Side-chain substitutions in a minibinder against a Hint domain

The target is a Hedgehog/Intein (Hint) domain-containing protein from Thalassobacter. The site combines a short helical stretch bearing tryptophan, methionine and leucine with neighboring loops that offer nonpolar side chains, backbone groups and arginines.

Target sequence: MTHMSLVHGVTADTKILTCSGEKPAARLKTSDRIITRDNGVLPLVATITRTPNMHQQMVHIPANAFGVGRPVCDMQVLPDQPIVVRDWRAMMLYGRKQARVAASRLIDGTIVRDCVRDAEKMVALHFTTPSVIYANGLELLSAGMCLDPIPNRPD

Starting binder, a 90-residue helical design: MTEKEIKEFAKKYANEIGLRQMLSYIKKERKKGKSKKELKKEFLKVKKEYSKEYGDDKDLIKILKKNPKNKDAMDVYMFYLALKKIFGLN

Computed backbone of the complex, before any changes:
Amino acid sequence: MTHMSLVHGVTADTKILTCSGEKPAARLKTSDRIITRDNGVLPLVATITRTPNMHQQMVHIPANAFGVGRPVCDMQVLPDQPIVVRDWRAMMLYGRKQARVAASRLIDGTIVRDCVRDAEKMVALHFTTPSVIYANGLELLSAGMCLDPIPNRPD
Amino acid sequence: MTEKEIKEFAKKYANEIGLRQMLSYIKKERKKGKSKKELKKEFLKVKKEYSKEYGDDKDLIKILKKNPKNKDAMDVYMFYLALKKIFGLN
Repeated sequence: MTHMSLVHGVTADTKILTCSGEKPAARLKTSDRIITRDNGVLPLVATITRTPNMHQQMVHIPANAFGVGRPVCDMQVLPDQPIVVRDWRAMMLYGRKQARVAASRLIDGTIVRDCVRDAEKMVALHFTTPSVIYANGLELLSAGMCLDPIPNRPD
Repeated sequence: MTEKEIKEFAKKYANEIGLRQMLSYIKKERKKGKSKKELKKEFLKVKKEYSKEYGDDKDLIKILKKNPKNKDAMDVYMFYLALKKIFGLN
């Protein structure tokens, strides 16, 4: 099954942690060395830039919503973007010390909220293996294949 | 960071973010029919799991004094403070 909708990606101005410091996603180049939480330093294989549909559904994530400095500033992510959750929610909801959870499942109605944005360029980072990157300090799973459907996915 | 600074930082974040997030979760679960007592038990299970690695609030202060940049320990400490405010847990 091929997914045709946007799942992964950050806004162009999102700061990505690299070995040379934080860089806006729009300025990343192939072979930039990206710091990942789970796979050390990896060379960036490709970026894919896409403009989502007008009135794109997004998830608004305020500063510190998932822990101190996660993220360091308010940001918006795609609803299906997996976020690494390593706080009380991981244990409470999933019985694990950490969990990879689609942003839309983390909406609480007061802090993490759904929102709508006008079309804006989104940059998806690709590696040889899917990896956890730091985007404004928020821990996001990079683009990659899921071996099985995520439990809350259709089909 | 001194112990006083750690406590002040954690109280600020617990009041602004952690407390609001936990109250929102509690409100939603209460709408689904869970009692406050059931929710307290669930949060205590989470605290028990954290205490295996981090100990109690005094142990967390020691960790944070040695390494103030330990964000995971700070997050756990803020969680303990939020539980105290919501449920009166020590």

All structures here are computed, and every effect on binding is a prediction rather than a measurement. Each mutant is built on, and compared with, the best design so far, called the template. Substitutions always refer to the binder.

Mutant 1. K71F and D75H alter helix 4, where K71 rests against target V68, and D75 touches target G67, hydrogen-bonds to the V68 backbone and forms a salt bridge with R70. Predicted affinity is lower. F71 still meets target V68, but H75 only grazes G67, and binder M74 loses V68. The larger rings may fit poorly beside this loop, though neither can be blamed alone.

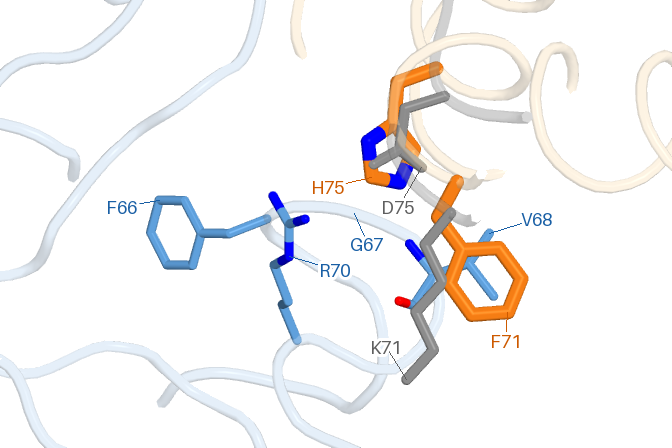
D75H and K71F beside target G67, V68 and R70, with old side chains in gray, new ones in orange and target residues in blue. Here and below, any dashes link polar atoms that lie close in one sampled model; only those that persist from model to model count as bonds in the text.

Mutant 2. M22T and K28Y lie in helix 1. M22 packs against target W88, while K28 hydrogen-bonds to the backbone of target I107 and D108. The modelled interface deteriorates sharply. T22 hardly reaches the tryptophan, and Y28 finds no steady partner. Lost nonpolar cover, lost hydrogen bonds or both could be responsible.

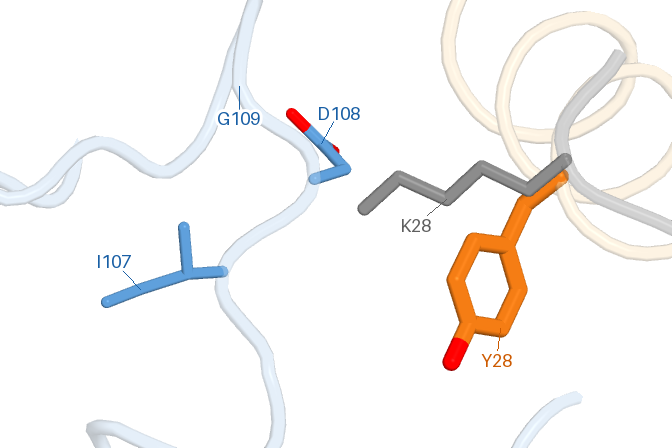
K28Y near target I107, D108 and G109.

Mutant 3. E16D shortens a helix 1 residue with no steady target contact, and M78I replaces a helix 4 methionine lying against target V68. The pair is predicted to be neutral. D16 remains uninvolved and I78 only brushes V68. Binder K71 and M74 also lose that valine, but Y13 gains it, perhaps compensating.

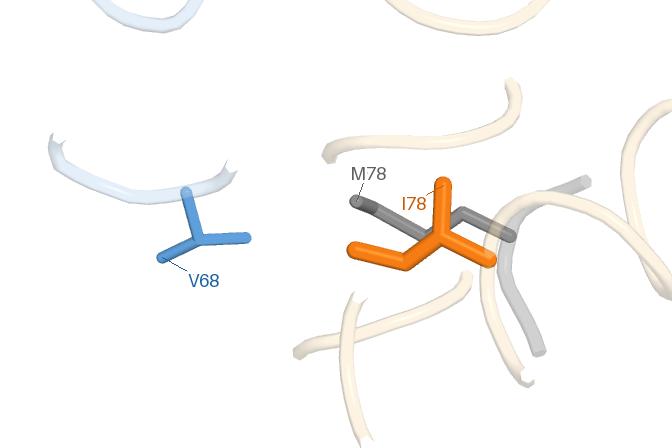
M78I beside target V68.

Mutant 4. Y13L changes a helix 1 residue touching target N64, and K71N changes the helix 4 lysine against target V68. Predicted affinity is higher, and this mutant becomes the template. L13 keeps N64, while N71 retains its packing and adds a hydrogen bond to the V68 backbone. Binder I17 gains target I111, although F9 loses V68. A short amide plausibly suits the exposed loop backbone, but the leucine may share the credit.

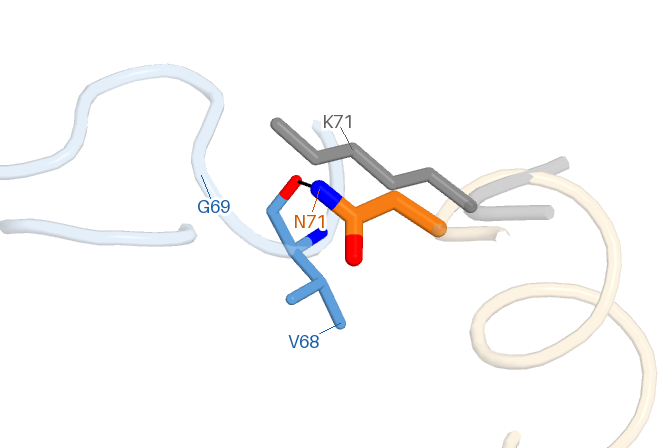
K71N beside target V68 and G69.

Mutant 5. E16Y and Y25F both fall in helix 1, where E16 now skims target I111 and Y25 covers target W88, M92 and L93. Predicted affinity is essentially unchanged. Y16 remains peripheral, and F25 keeps the same partners as the tyrosine, suggesting that the hydroxyl adds little on this nonpolar patch.

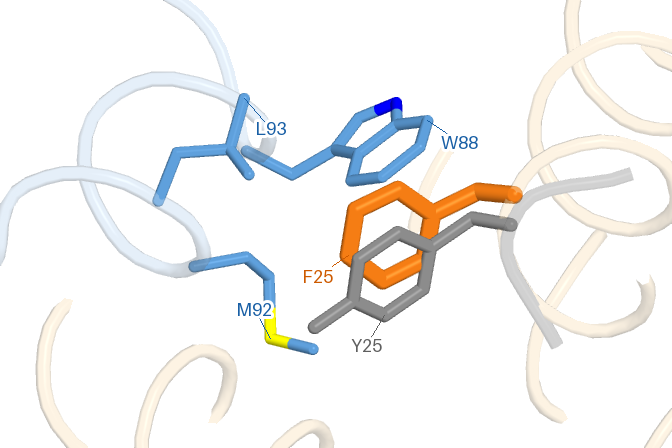
Y25F against target W88, M92 and L93.

Mutant 6. G18T in helix 1 and D56G in a loop replace residues with no steady target contact. The mutant is predicted to bind more tightly and becomes the template, retaining Y13L and K71N. T18 just reaches target W88, and G56 touches nothing on the target. Elsewhere, binder F9 regains target V68, binder Y50 packs against target W88, and binder E53 forms a salt bridge with target K97. The effect may be indirect, with threonine firming the helix or glycine letting the loop settle differently.

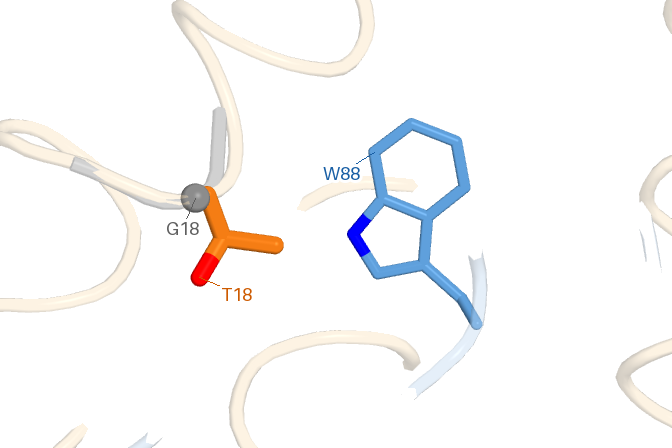
G18T near target W88.

Mutant 7. Y25F is paired with Y50F. Y25 covers target W88, M92 and L93, while Y50, in helix 2, packs against W88 and hydrogen-bonds to its backbone. Together they are predicted to be neutral. F25 keeps its partners, and F50 loses the hydrogen bond but touches target D87 as well as W88. Ring packing may suffice here, though a new hydrogen bond from binder Q21 to target D108 could mask a loss.

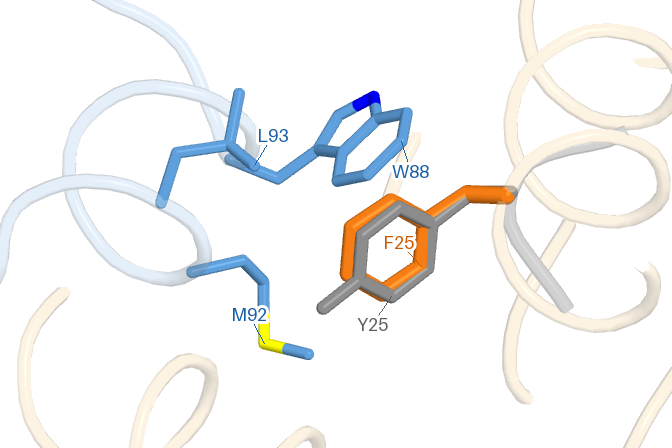
Y25F against target W88, M92 and L93.

Mutant 8. Q21N shortens a helix 1 residue that hydrogen-bonds to the backbone of target A65 and touches I111. D72V replaces the helix 4 aspartate paired with target R86. By the model, this mutant is much less likely to bind. N21 preserves the glutamine's contacts, whereas V72 scarcely meets the arginine. Leaving R86 without a polar partner is a plausible cause, although the shorter amide may also contribute.

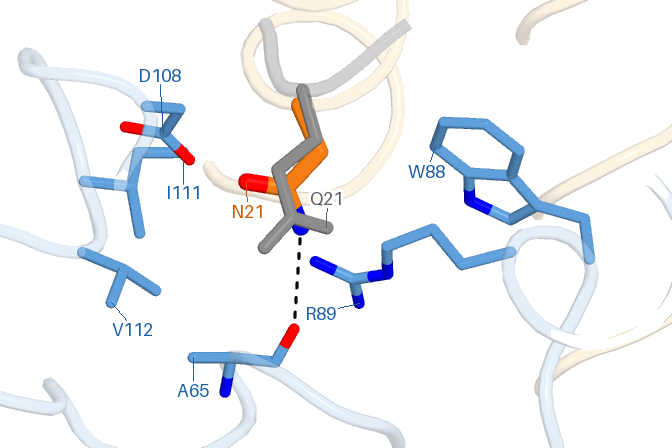
Q21N among target A65, W88, R89, D108, I111 and V112.

Mutant 9. R20I changes a helix 1 residue resting on target I111, and D72Q removes the charge opposite target R86. The modelled interface holds steady. I20 touches target T110 as well as I111, while Q72 hydrogen-bonds to both the side chain and backbone of R86. Set beside D72V, this suggests that hydrogen bonding can stand in for the salt bridge.

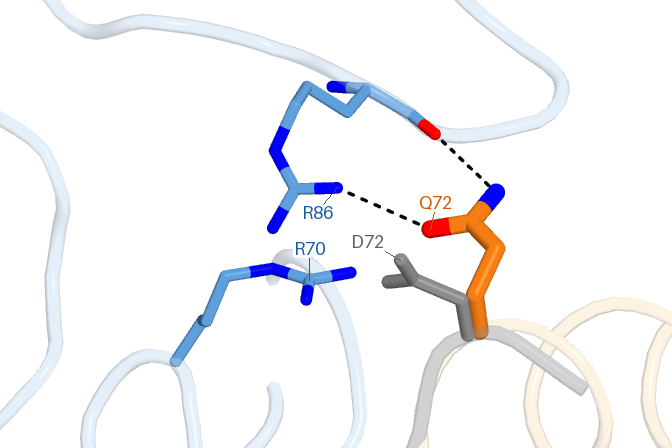
D72Q near target R70 and R86.

Mutant 10. E16A trims the helix 1 glutamate skimming target I111, and D75G removes the helix 4 side chain that engages target G67, V68 and R70. Predicted affinity barely moves. A16 stays marginal, and G75 has no steady target contact. Despite its salt bridge and hydrogen bond, the aspartate appears dispensable, perhaps because these only repay the cost of shedding water.

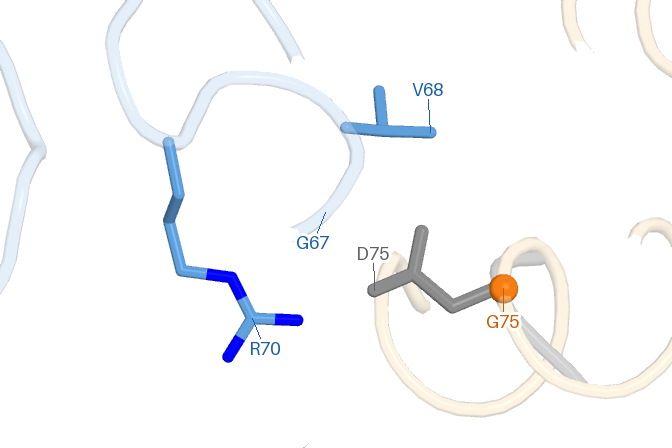
D75G near target G67, V68 and R70.

Mutant 11. Y25F, over target W88, M92 and L93, now accompanies D75P, opposite target G67, V68 and R70. The combination is predicted to be deleterious. F25 keeps its contacts, but P75 only grazes G67 and R70, and binder N71 and M78 lose target V68. Since Y25F is tolerated in other mutants, proline is the likelier cause, probably by distorting helix 4.

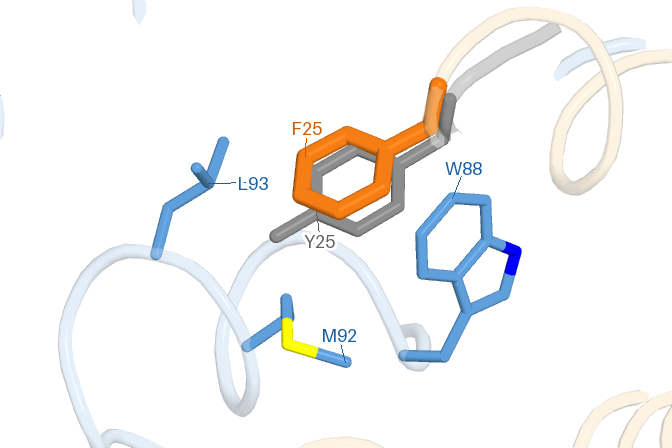
Y25F over target W88, M92 and L93.

Mutant 12. R20K alters the helix 1 residue on target I111, and N71D the helix 4 residue that packs against target V68 and hydrogen-bonds to its backbone. The predicted effect is neutral. Both keep their packing, D71 loses the hydrogen bond, and binder Q21 gains one to target R89. The bond at position 71 therefore seems replaceable, which cautions against crediting it alone for mutant 4.

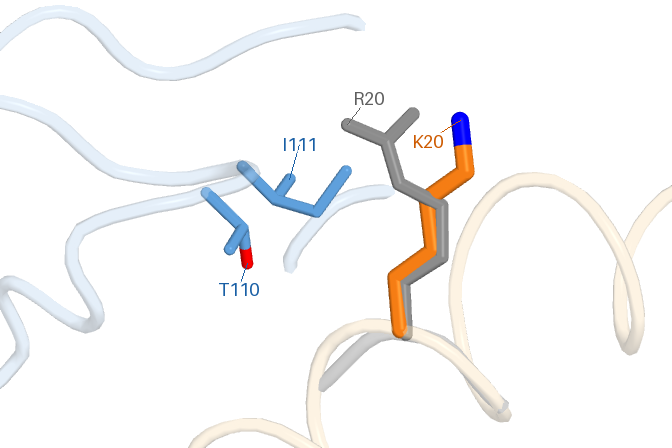
R20K beside target T110 and I111.

Mutant 13. I17K replaces a helix 1 isoleucine against target I111, and D75I replaces the aspartate facing target G67, V68 and R70. The mutant is predicted to bind more weakly. K17 keeps I111 and reaches target N64, while I75 packs against target G67 and D87 without the polar bonds. Because glycine is tolerated at position 75, nonpolar bulk near charged groups is a likelier problem than the missing salt bridge, though the lysine may also cost something.

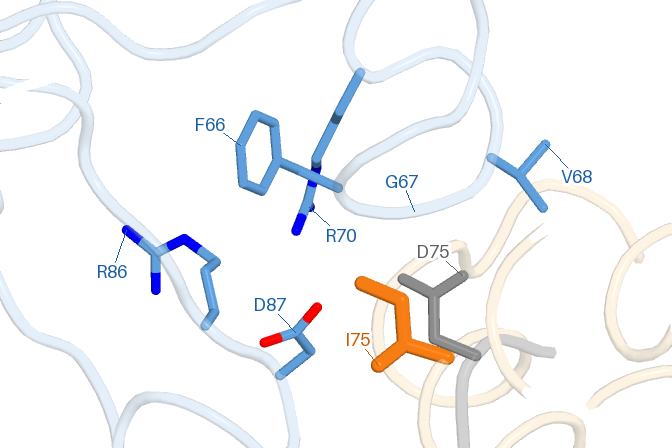
D75I among target G67, V68, R70, R86 and D87.

Mutant 14. V46M lengthens a helix 2 residue against target M91 and M92, and F79K replaces a helix 4 ring against target W88. The modelled interface deteriorates. M46 trades M91 for W88, and K79 still touches the tryptophan. Binder Y50 loses target W88, and binder E53 loses its salt bridge to target K97. Crowding by methionine or a charge within this nonpolar cluster could explain the decline.

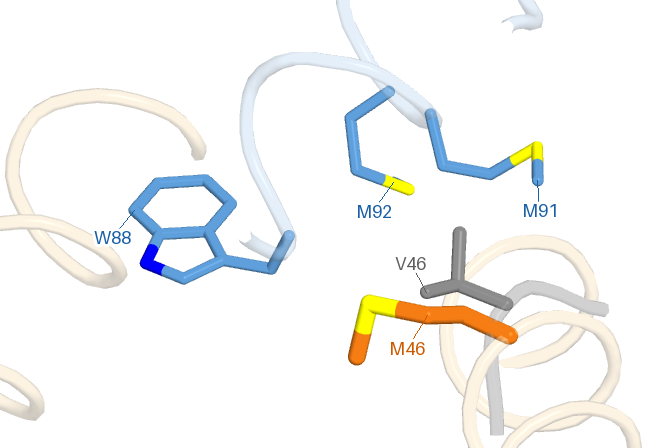
V46M against target W88, M91 and M92.

Mutant 15. I17T and Y25K make helix 1 more polar where I17 meets target I111 and Y25 covers target W88, M92 and L93. Predicted affinity stays about level. T17 touches target N64 and I111, but K25 only brushes W88 and L93. New contacts, including binder Q21 with target D108 and binder S24 with target T110, may compensate, though the tolerance for losing the ring is not clearly explained.

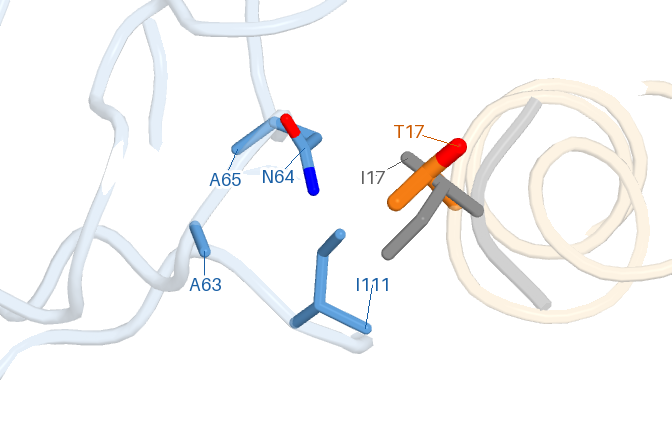
I17T near target A63, N64, A65 and I111.

Mutant 16. K28H changes a helix 1 lysine with no steady target contact in this template, and N71H changes the helix 4 asparagine bonded to the target V68 backbone. The substitutions are predicted to be neutral. H28 stays uninvolved, while H71 preserves both the packing and the hydrogen bond, so histidine apparently can do the amide's job.

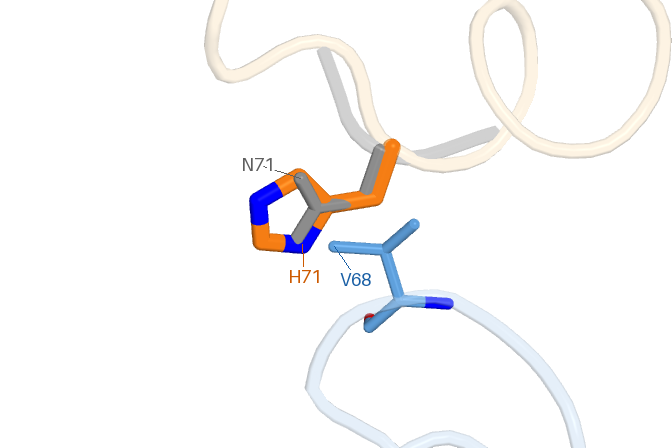
N71H beside target V68.

The best design overall is mutant 6, carrying Y13L, G18T, D56G and K71N. It is predicted to bind more tightly than the starting design, and its interface is modelled with confidence.

Final binder: MTEKEIKEFAKKLANEITLRQMLSYIKKERKKGKSKKELKKEFLKVKKEYSKEYGGDKDLIKILKKNPKNNDAMDVYMFYLALKKIFGLN

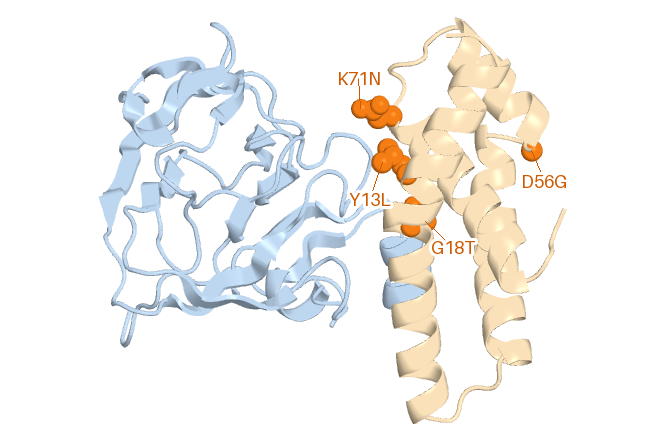
The final complex, with the target in pale blue, the binder in pale orange and side chains that differ from the start as orange spheres.

The predictions favor a nonpolar cradle for target W88, M91 and M92, supplied by binder M22, Y25, F43, V46, Y50 and F79. Positions 25 and 50 accept phenylalanine, and 25 even tolerates lysine, whereas mutants altering 22, or 46 with 79, fare worse. Binder I17, R20, Q21 and S24 line the loops around target A65, D108 and I111. Position 20 is permissive, while glutamine is the safer choice at 21.

Along helix 4, binder M74 and M78 join F9 from helix 1 against target V68. The models favor a polar residue at 71 (asparagine, aspartate or histidine), a hydrogen-bonding partner for target R86 at 72 (aspartate or glutamine), and aspartate or glycine at 75. They argue against valine at 72 and against histidine, isoleucine or proline at 75. T18 and G56 are worth keeping together despite their minimal target contact. Because the substitutions come in pairs, each preference for a single position remains an inference.